# Meeting a loop phenylalanine: a minibinder against a Chloroflexota phosphoesterase

A phenylalanine in a surface loop is the most distinctive feature of this site: a flat, greasy ring among arginines, histidines and asparagines. The target is a phosphoesterase from Chloroflexota, and the sequence shown may be one domain of it. Enzymes of this kind cut phosphate ester bonds.

Target sequence: MLIGAIADTHGHVDPRLAAAFAGVEAIVHAGDVGGEHVLEALRALAPVFAVRGNNDEKLGGLGLPLHADFTLGGVRFHLVHQLPHARPRHDTDVVVFGHSHRALTERREGAVYVNPGAAGRAGFHRVQTVALLEAAGGAVTGARIVELGARLAPAKQPRAAS

The binder is a 75-residue minibinder.

Starting design: QDYTAEGLKTKKDQEAWLASLKGLDPNDPKDQKIIIKMAKAIAEFLGLPFDDEGMSYESIKDQIIFLLEEKIAKQ

Modelled complex:
């Protein structure tokens, strides 16, 4: 089972996303979604499991939970926006999180930890990213960062320092 | 206190900024102004673009802390 992991879209639906998620059977969004239109675009690709990030609160949370636990392809996921808020079970196989905009995959105490990085334009990153996860035989058999490409030009200028 | 890229030249200065950042309250308007000034200076120092659309002051603060921690660790 191929699973797309995405975070920190901040209202941006990247035109390169459909190609990067080609063949995914589910999508997990680790928060800071930035608008319902992002969830709609993702749902057109595959079933979506999403949590709210701290930047979604001003949007009424978009009807999203703060964290979620679920099973995909026999693999147990813990989905949360901020890593310090993670509460994995001892049998959790994958923790997916966001917030820092730093893409990484690593194994910690029997679980794979994944931050897909930022798929949106907001922040300091030079490259927009997502992650792809593979689930087979009730295990995570692959986890990798996928570059969408160079960060697209912002639609607006940053806030003025006052 | 002026927050400019020149103020980040040494590892010791970077560590001082990191300590100051960790003490800022992203819900206090005075500290919000400082967070933005520091974010722009850090972005200039590291040669990074900065776009804050849809980001809370909390998110901006956390990311510049991460950027400074990474810079310090690599020196």
């Amino acid at each position: 089972m191929l699973i797309g992991a995405i975070a920190d879209t901040h209202g941006h639906v990247d035109p390169r996303l459909a190609a990067a998620f080609a063949g995914v059977e589910a999508i997990v969004h680790a928060g800071d979604v930035g608008g319902e239109h992002v969830l709609e675009a993702l749902r057109a690709l595959a079933p979506v499991f999403a949590v709210r990030g701290n930047n979604d609160e001003k949007l009424g949370g978009l009807g999203l939970p703060l964290h979620a636990d679920f099973t995909l392809g026999g693999v147990r996921f813990h989905l949360v926006h901020q890593l310090p808020h993670a509460r994995p079970r001892h049998d959790t196989d994958v923790v997916v999180f966001g917030h820092s905009h730093r893409a990484l995959t690593e194994r910690r105490e029997g679980a794979v930890y994944v931050n897909p990085g930022a798929a949106g334009r907001a922040g300091f990153h030079r490259v927009q990213t997502v992650a792809l996860l593979e689930a087979a035989g009730g295990a995570v058999t692959g986890a990798r960062i996928v570059e969408l490409g160079a960060r697209l030009a912002p639609a607006k200028q940053p806030r003025a320092a006052s | 206190q002026d927050y400019t890229a020149e103020g980040l030249k040494t590892k010791k200065d970077q560590e001082a900024w990191l300590a100051s950042l960790k003490g800022l309250d992203p819900n206090d308007p005075k500290d919000q102004k400082i967070i933005i000034k520091m974010a722009k200076a850090i972005a200039e120092f590291l040669g990074l673009p900065f776009d804050d659309e849809g980001m809370s002051y909390e998110s901006i603060k956390d990311q510049i802390i991460f950027l400074l921690e990474e810079k310090i660790a690599k020196q």

The phenylalanine is the target's F124. In the starting design, the binder's helix 3, helix 4 and the loop between them (positions 47 to 56) surround it. A39 and A43 from helix 3, F50 from the loop, and I64 and L67 from helix 4 all pack against that ring. Around it, the target offers positive charge at R102, R121, R126, R151 and R159, and polar groups at N54, N55 and H99.

Structures and binding effects alike are computed here, not measured. Each candidate is compared with the best design so far.

## S to F at position 56 and S to P at position 59

Is binding to the target diminished when S56, at the end of the loop, becomes F and S59, early in helix 4, becomes P?

Prediction: Yes, greatly diminished. The starting design stays in place. Before, both serine side chains hydrogen-bond to the target's asparagines, S56 to N55 and S59 to N54 and N55. Afterwards F56 packs on N55, K58 and L59, while P59 only packs on N55. A likely reason is that proline's side chain cannot replace the hydrogen bonds of S59, though the two mutations are not separated.

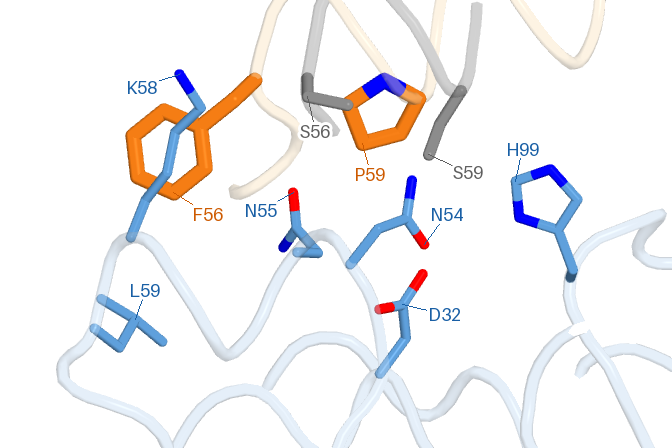
Close-up of S to F at position 56 and S to P at position 59, with the old side chains gray, the new ones orange and target residues such as N54 and N55 blue. In every panel, a dashed line is a polar contact in that particular model; the description keeps to bonds found in a majority of the models.

## D to N at position 52 and I to L at position 60

Is D to N at position 52, in the loop, together with I to L at position 60, in helix 4, an upgrade over the best design so far for binding?

Prediction: No, it's a downgrade. The candidate is not kept. D52 starts with a salt bridge to the target's R159, and its side chain also bonds to that residue's backbone. N52 has no steady contact. L60 gains packing on F124, which does not rescue the predicted result. The probable reason is charge: asparagine is neutral and cannot form a salt bridge with arginine.

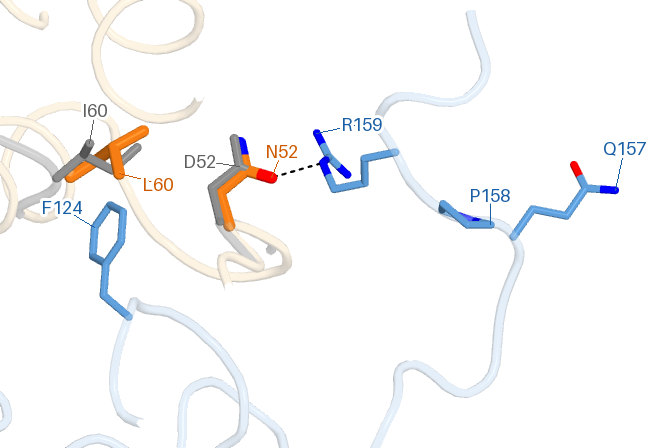
Close-up of D to N at position 52 and I to L at position 60, with target residues including F124 and R159.

## D to W at position 51 and E to D at position 70

If you can, please tell me: with D to W at position 51, in the loop, and E to D at position 70, in helix 4, does the binder become less sticky toward the target?

Prediction: No, it becomes stickier. Both mutations are carried forward. D51 shares a backbone-to-backbone hydrogen bond with the target's G123 and packs on P154. W51 keeps both contacts and adds packing on R151. D70 forms a salt bridge with R102, which E70 hardly reached, and the unchanged E53 now pairs with R121. Tryptophan's broad aromatic surface plausibly suits P154 and R151, but the gain belongs to the pair.

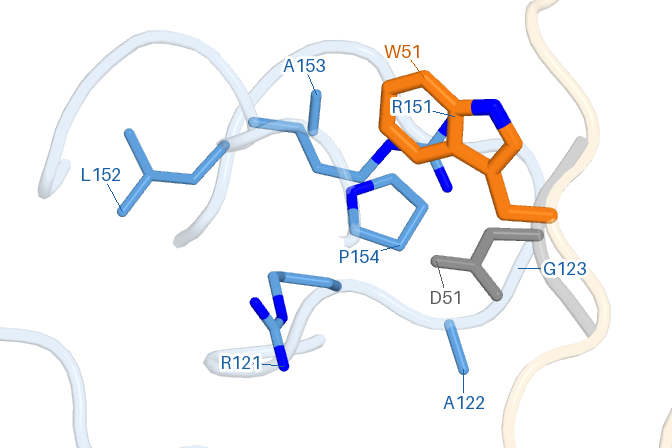
Close-up of D to W at position 51, with target residues including G123, R151 and P154.

## F to I at position 50 and G to L at position 54

Is binding to the target diminished when two loop residues change, F to I at position 50 and G to L at position 54?

Prediction: Yes, greatly diminished. The best design so far is unchanged. F50 packs on F124, whereas I50 makes only slight contact with G123 and R151. L54 keeps the backbone hydrogen bond to K58 that G54 made. Nearby, W51 loses its packing on R151 and E53 its salt bridge with R121. Isoleucine has no aromatic ring to set against F124, which may explain much of the drop, although L54 could contribute.

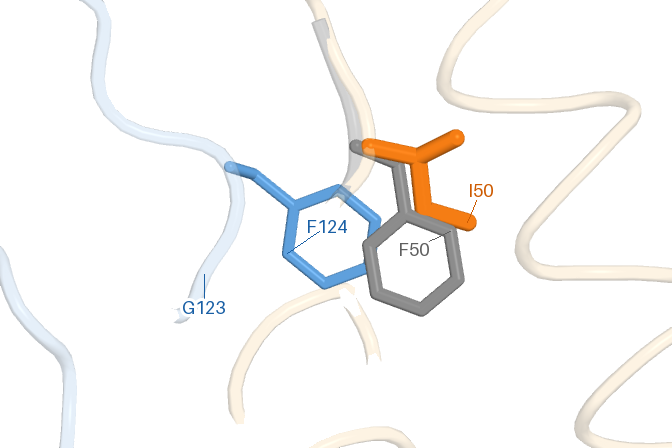
Close-up of F to I at position 50, with target residues G123 and F124.

## G to W at position 54 and F to N at position 66

Is G to W at position 54, in the loop, with F to N at position 66, in helix 4, an upgrade over the best design so far for binding?

Prediction: No, it's a downgrade. Neither mutation is kept. The backbone hydrogen bond at position 54 moves from the target's K58 to H10, and W54 also packs on H10. F66 packs on H99 and S100, while N66 packs on R102 instead. Asparagine gives up F66's aromatic surface, a possible reason for the loss, but the added tryptophan is not ruled out.

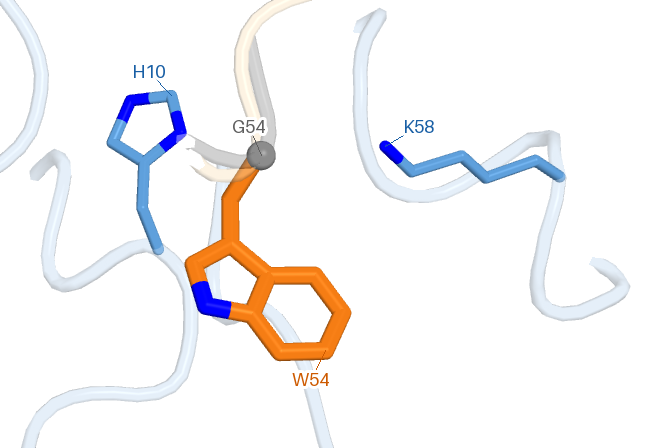
Close-up of G to W at position 54, with target residues H10 and K58.

## L to V at position 48 and S to L at position 56

If you can, please tell me: with L to V at position 48 and S to L at position 56, both in the loop, does the binder become less sticky toward the target?

Prediction: No, about equally sticky. The best design so far stays. V48 packs on F124 and R126, just as L48 does. S56 hydrogen-bonds to N54 through its side chain, and L56 cannot, but L56 packs on N54 and N55 and keeps the backbone hydrogen bond to N55. The new packing perhaps offsets the lost polar contact.

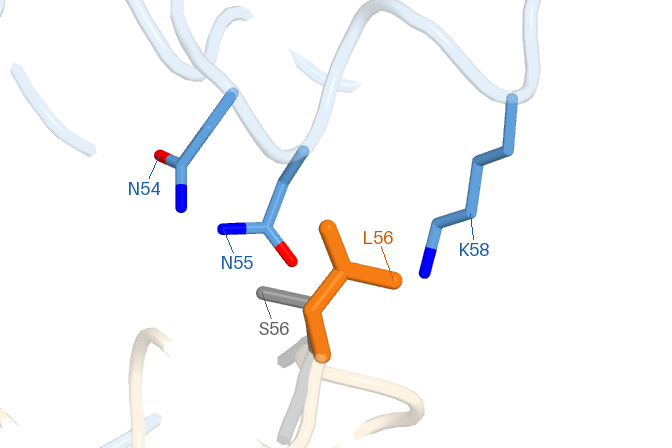
Close-up of S to L at position 56, with target residues N54, N55 and K58.

## F to W at position 50 and S to N at position 56

Is binding to the target diminished when the loop takes F to W at position 50 and S to N at position 56?

Prediction: No, it is essentially undiminished. It is no better either, so the candidate is set aside. W50 still packs on F124 and adds G123. N56 keeps the hydrogen bonds of S56 to N54 and N55, and adds one to the backbone of N54. Tryptophan is aromatic like phenylalanine, which probably explains why the swap is tolerated.

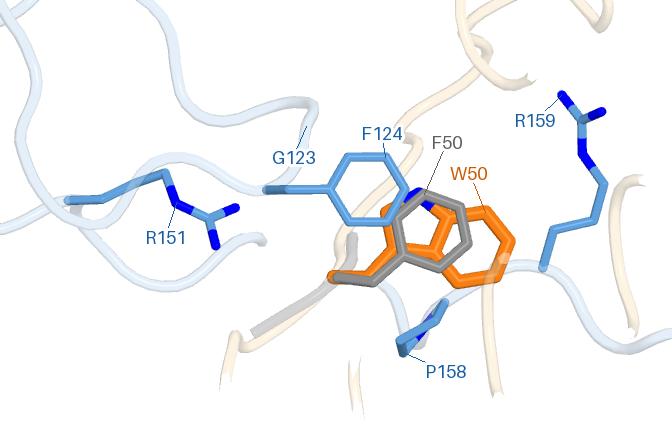
Close-up of F to W at position 50, with target residues including G123 and F124.

## I to E at position 60 and L to Y at position 67

Is I to E at position 60 with L to Y at position 67, both in helix 4, an upgrade over the best design so far for binding?

Prediction: No, it's a downgrade. The mutations are dropped. Y67 packs on F124 as L67 does, and position 60 has no steady target contact before or after. The neighbors shift, however: F50 and A43 lose their packing on F124, while I42 and L46 gain it. Both mutations add polarity close to a greasy patch, which is one possible reason.

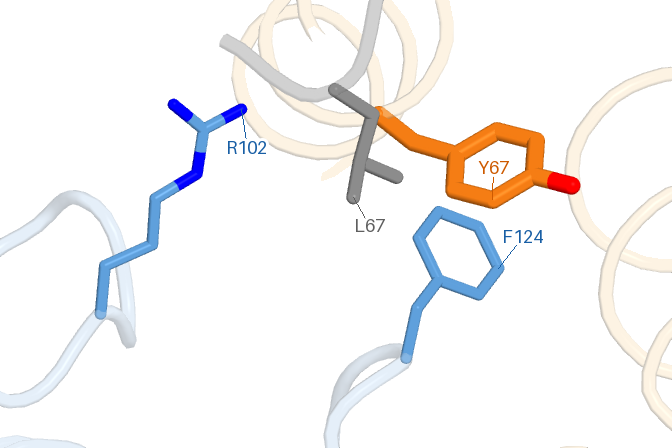
Close-up of L to Y at position 67, with target residues R102 and F124.

## P to D at position 49 and Y to T at position 57

If you can, please tell me: with P to D at position 49, in the loop, and Y to T at position 57, where helix 4 begins, does the binder become less sticky toward the target?

Prediction: No, it becomes stickier. Both mutations join the best design so far. D49 keeps P49's backbone hydrogen bond to R151 but loses its packing there. Position 57 has no steady contact either way. Elsewhere, L46 gains a backbone hydrogen bond to R126 and M55 packs on H10. A negative charge near the positive R151 is a plausible benefit, though Y to T may also matter.

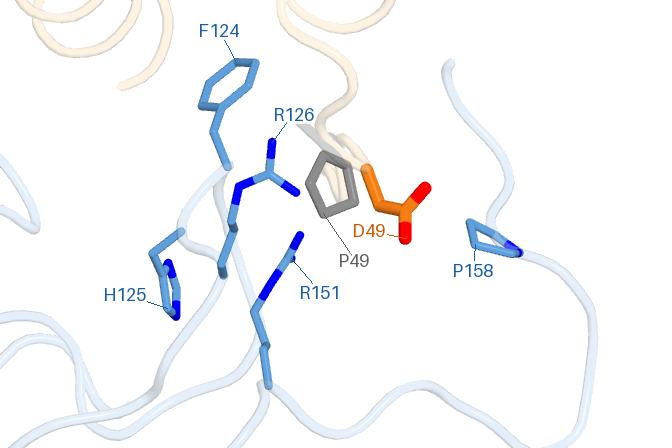
Close-up of P to D at position 49, with target residues including R126 and R151.

## K to R at position 40 and D to E at position 49

Is binding to the target diminished when K40, in helix 3, becomes R and D49, in the loop, becomes E?

Prediction: No, it is roughly undiminished. With no gain, the best design so far stands. E49 keeps the backbone hydrogen bond to R151, and position 40 has no steady contact before or after. Each mutation preserves the charge it replaces, which fits the flat result.

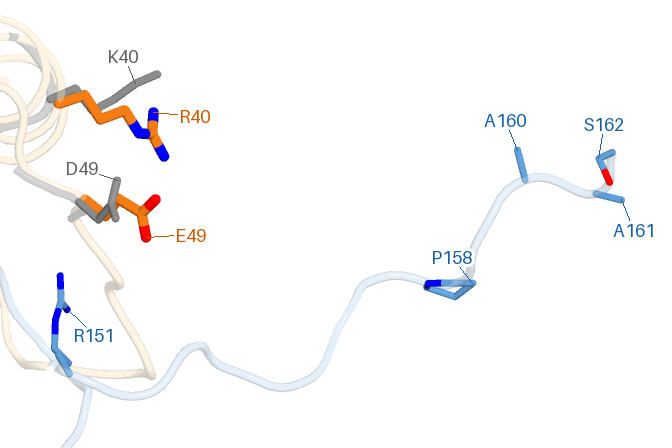
Close-up of D to E at position 49 and K to R at position 40, with target residues including R151 and A161.

## D to K at position 62 and F to L at position 66

Is D to K at position 62 with F to L at position 66, both in helix 4, an upgrade over the best design so far for binding?

Prediction: No, it's a downgrade. The pair is rejected. D62 hydrogen-bonds to the target's H99, while K62 only packs on it. L66 keeps F66's packing on R102, and adds S100 and a backbone hydrogen bond to R102. The reversed charge and lost hydrogen bond at position 62 may outweigh those gains, but the shares cannot be divided.

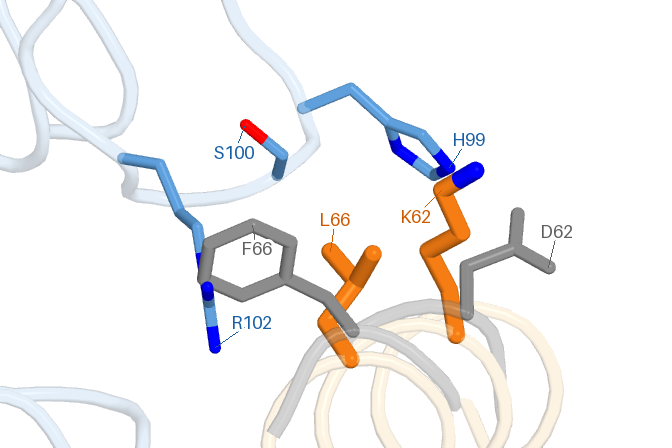
Close-up of F to L at position 66 and D to K at position 62, with target residues H99, S100 and R102.

## K to Q at position 40 and F to V at position 50

If you can, please tell me: with K to Q at position 40, in helix 3, and F to V at position 50, in the loop, does the binder become less sticky toward the target?

Prediction: Yes, much less sticky. The best design so far is retained. V50 still packs on F124, but it is smaller than F50 and not aromatic, a likely reason for the fall. W51 also loses R151, and E53 loses A122. Position 40 has no steady contact in either version, so suspicion leans toward position 50 without settling there.

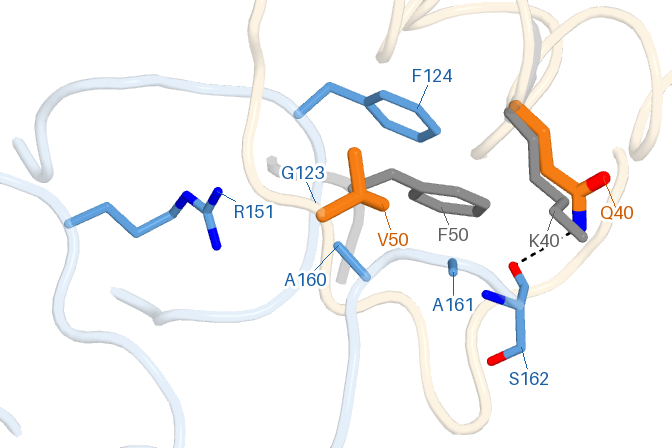
Close-up of F to V at position 50 and K to Q at position 40, with target residues including F124 and R151.

## E to S at position 53 and S to K at position 59

Is binding to the target diminished when E53, in the loop, becomes S and S59, in helix 4, becomes K?

Prediction: Yes, greatly diminished. Neither mutation survives. K59 gains salt bridges with the target's D8 and D32 and hydrogen bonds to H10 and H101, but gives up S59's hydrogen bonds to N54 and N55. S53 loses E53's salt bridge with R121, since serine carries no charge. That loss is one plausible cause, and K59's many new contacts evidently do not make up the difference in the prediction.

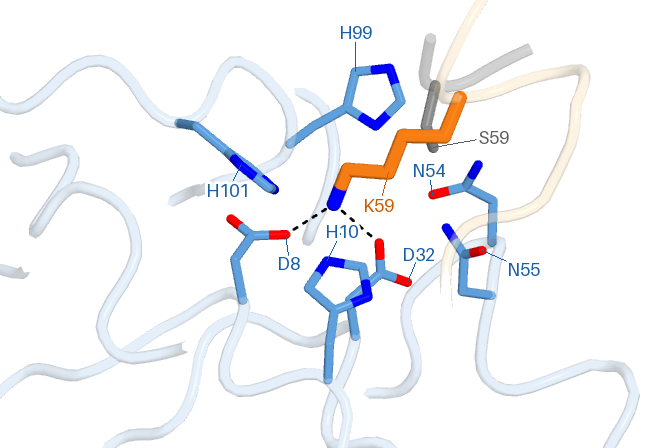
Close-up of S to K at position 59, with target residues including D8, D32, N54 and N55.

## I to L at position 36 and D to V at position 70

Is I to L at position 36, in helix 3, with D to V at position 70, in helix 4, an upgrade over the best design so far for binding?

Prediction: No, it's a downgrade. Both original residues remain. Neither position has a steady target contact before or after, and the one listed loss is M55's packing on H10. These contacts do not really explain the result.

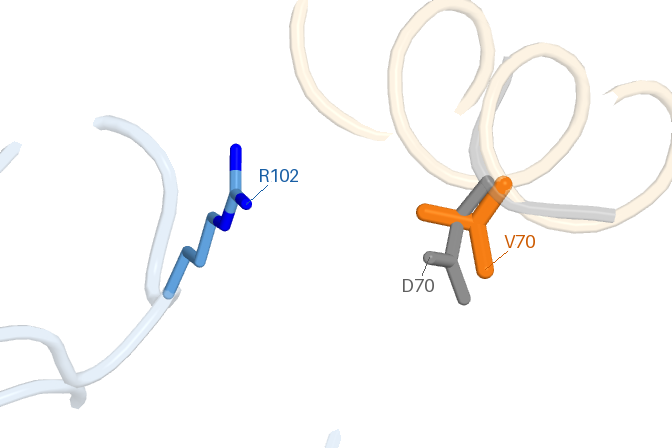
Close-up of D to V at position 70, with target residue R102.

## L to Y at position 48 and E to H at position 58

If you can, please tell me: with L to Y at position 48, in the loop, and E to H at position 58, in helix 4, does the binder become less sticky toward the target?

Prediction: Yes, much less sticky. The candidate is discarded. Y48 keeps L48's packing on R126 and adds F124. E58, however, hydrogen-bonds to N54, and H58 has only slight contact with N54 and Q82. The lost hydrogen bond is a reasonable suspect, but the bulkier tyrosine cannot be cleared.

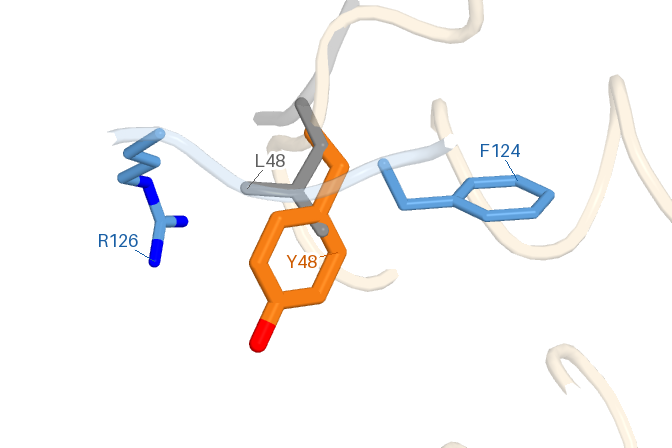
Close-up of L to Y at position 48, with target residues F124 and R126.

## D to N at position 52 and M to Y at position 55

Is binding to the target diminished when the loop takes D to N at position 52 and M to Y at position 55?

Prediction: Yes, greatly diminished. The best design so far holds. Y55 keeps M55's packing on H10, A122 and G123 and adds H101. Position 52 has only slight contact in either version. S56 loses its hydrogen bond to N54, and E53 its packing on A122. Removing a negative charge from a binder that faces several arginines may hurt, but the contacts leave much unexplained.

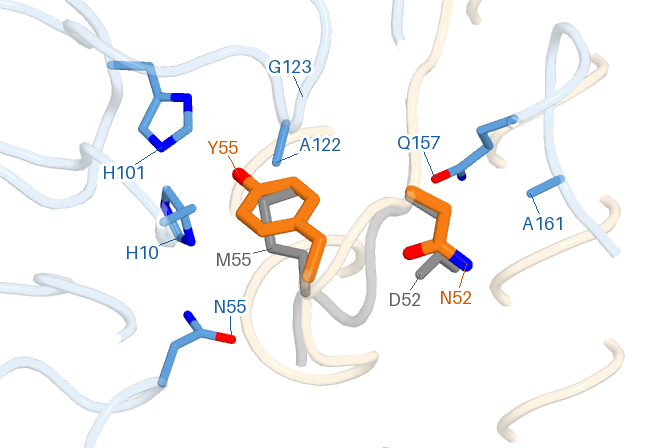
Close-up of M to Y at position 55 and D to N at position 52, with target residues including H10, H101, A122 and G123.

## The overall best

The best design carries four mutations: D to W at position 51, E to D at position 70, P to D at position 49 and Y to T at position 57. It is predicted to bind far better than the starting design.

Final design: QDYTAEGLKTKKDQEAWLASLKGLDPNDPKDQKIIIKMAKAIAEFLGLDFWDEGMSTESIKDQIIFLLEDKIAKQ

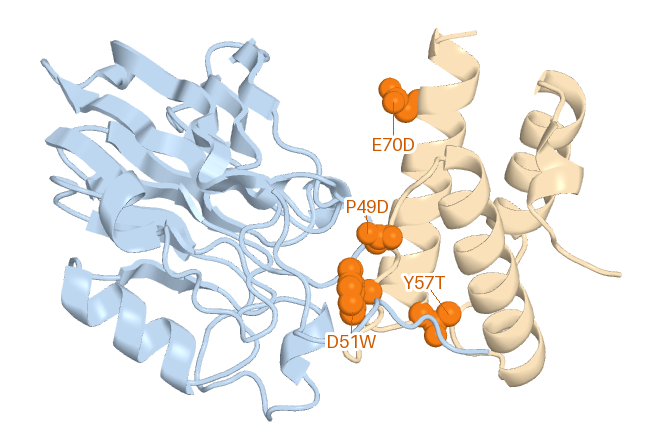
The whole final complex, with the target pale blue, the binder pale orange, and the side chains that differ from the start shown as orange spheres.

## What does this target want from a binder?

The predictions favor an aromatic side chain at position 50, facing F124. Phenylalanine and tryptophan rank about level, while isoleucine and valine fall far behind, each alongside another mutation. A39, A43, I64 and L67 complete the greasy surround. At position 51, tryptophan suits R151 and P154, and at position 49 either acid serves beside R151.

Acids also look worth keeping at position 53 for R121, position 58 for N54 and position 62 for H99. D52 belongs with them: both candidates with asparagine there lose ground, even though its contact in the later design is slight.

Near N54 and N55, small, polar S59 is favored, since both proline and lysine come with large losses. Position 56 is more forgiving, accepting leucine or asparagine at little predicted cost. Glycine at position 54 and phenylalanine at position 66 are the safer choices, because every replacement tried there accompanies a loss.

What should be avoided? Chiefly, trading the aromatic at position 50 for an aliphatic side chain, removing acids that face arginines, and counting contacts as proof of better binding. Most of these mutations were tried in pairs, so the lessons for single positions remain tentative.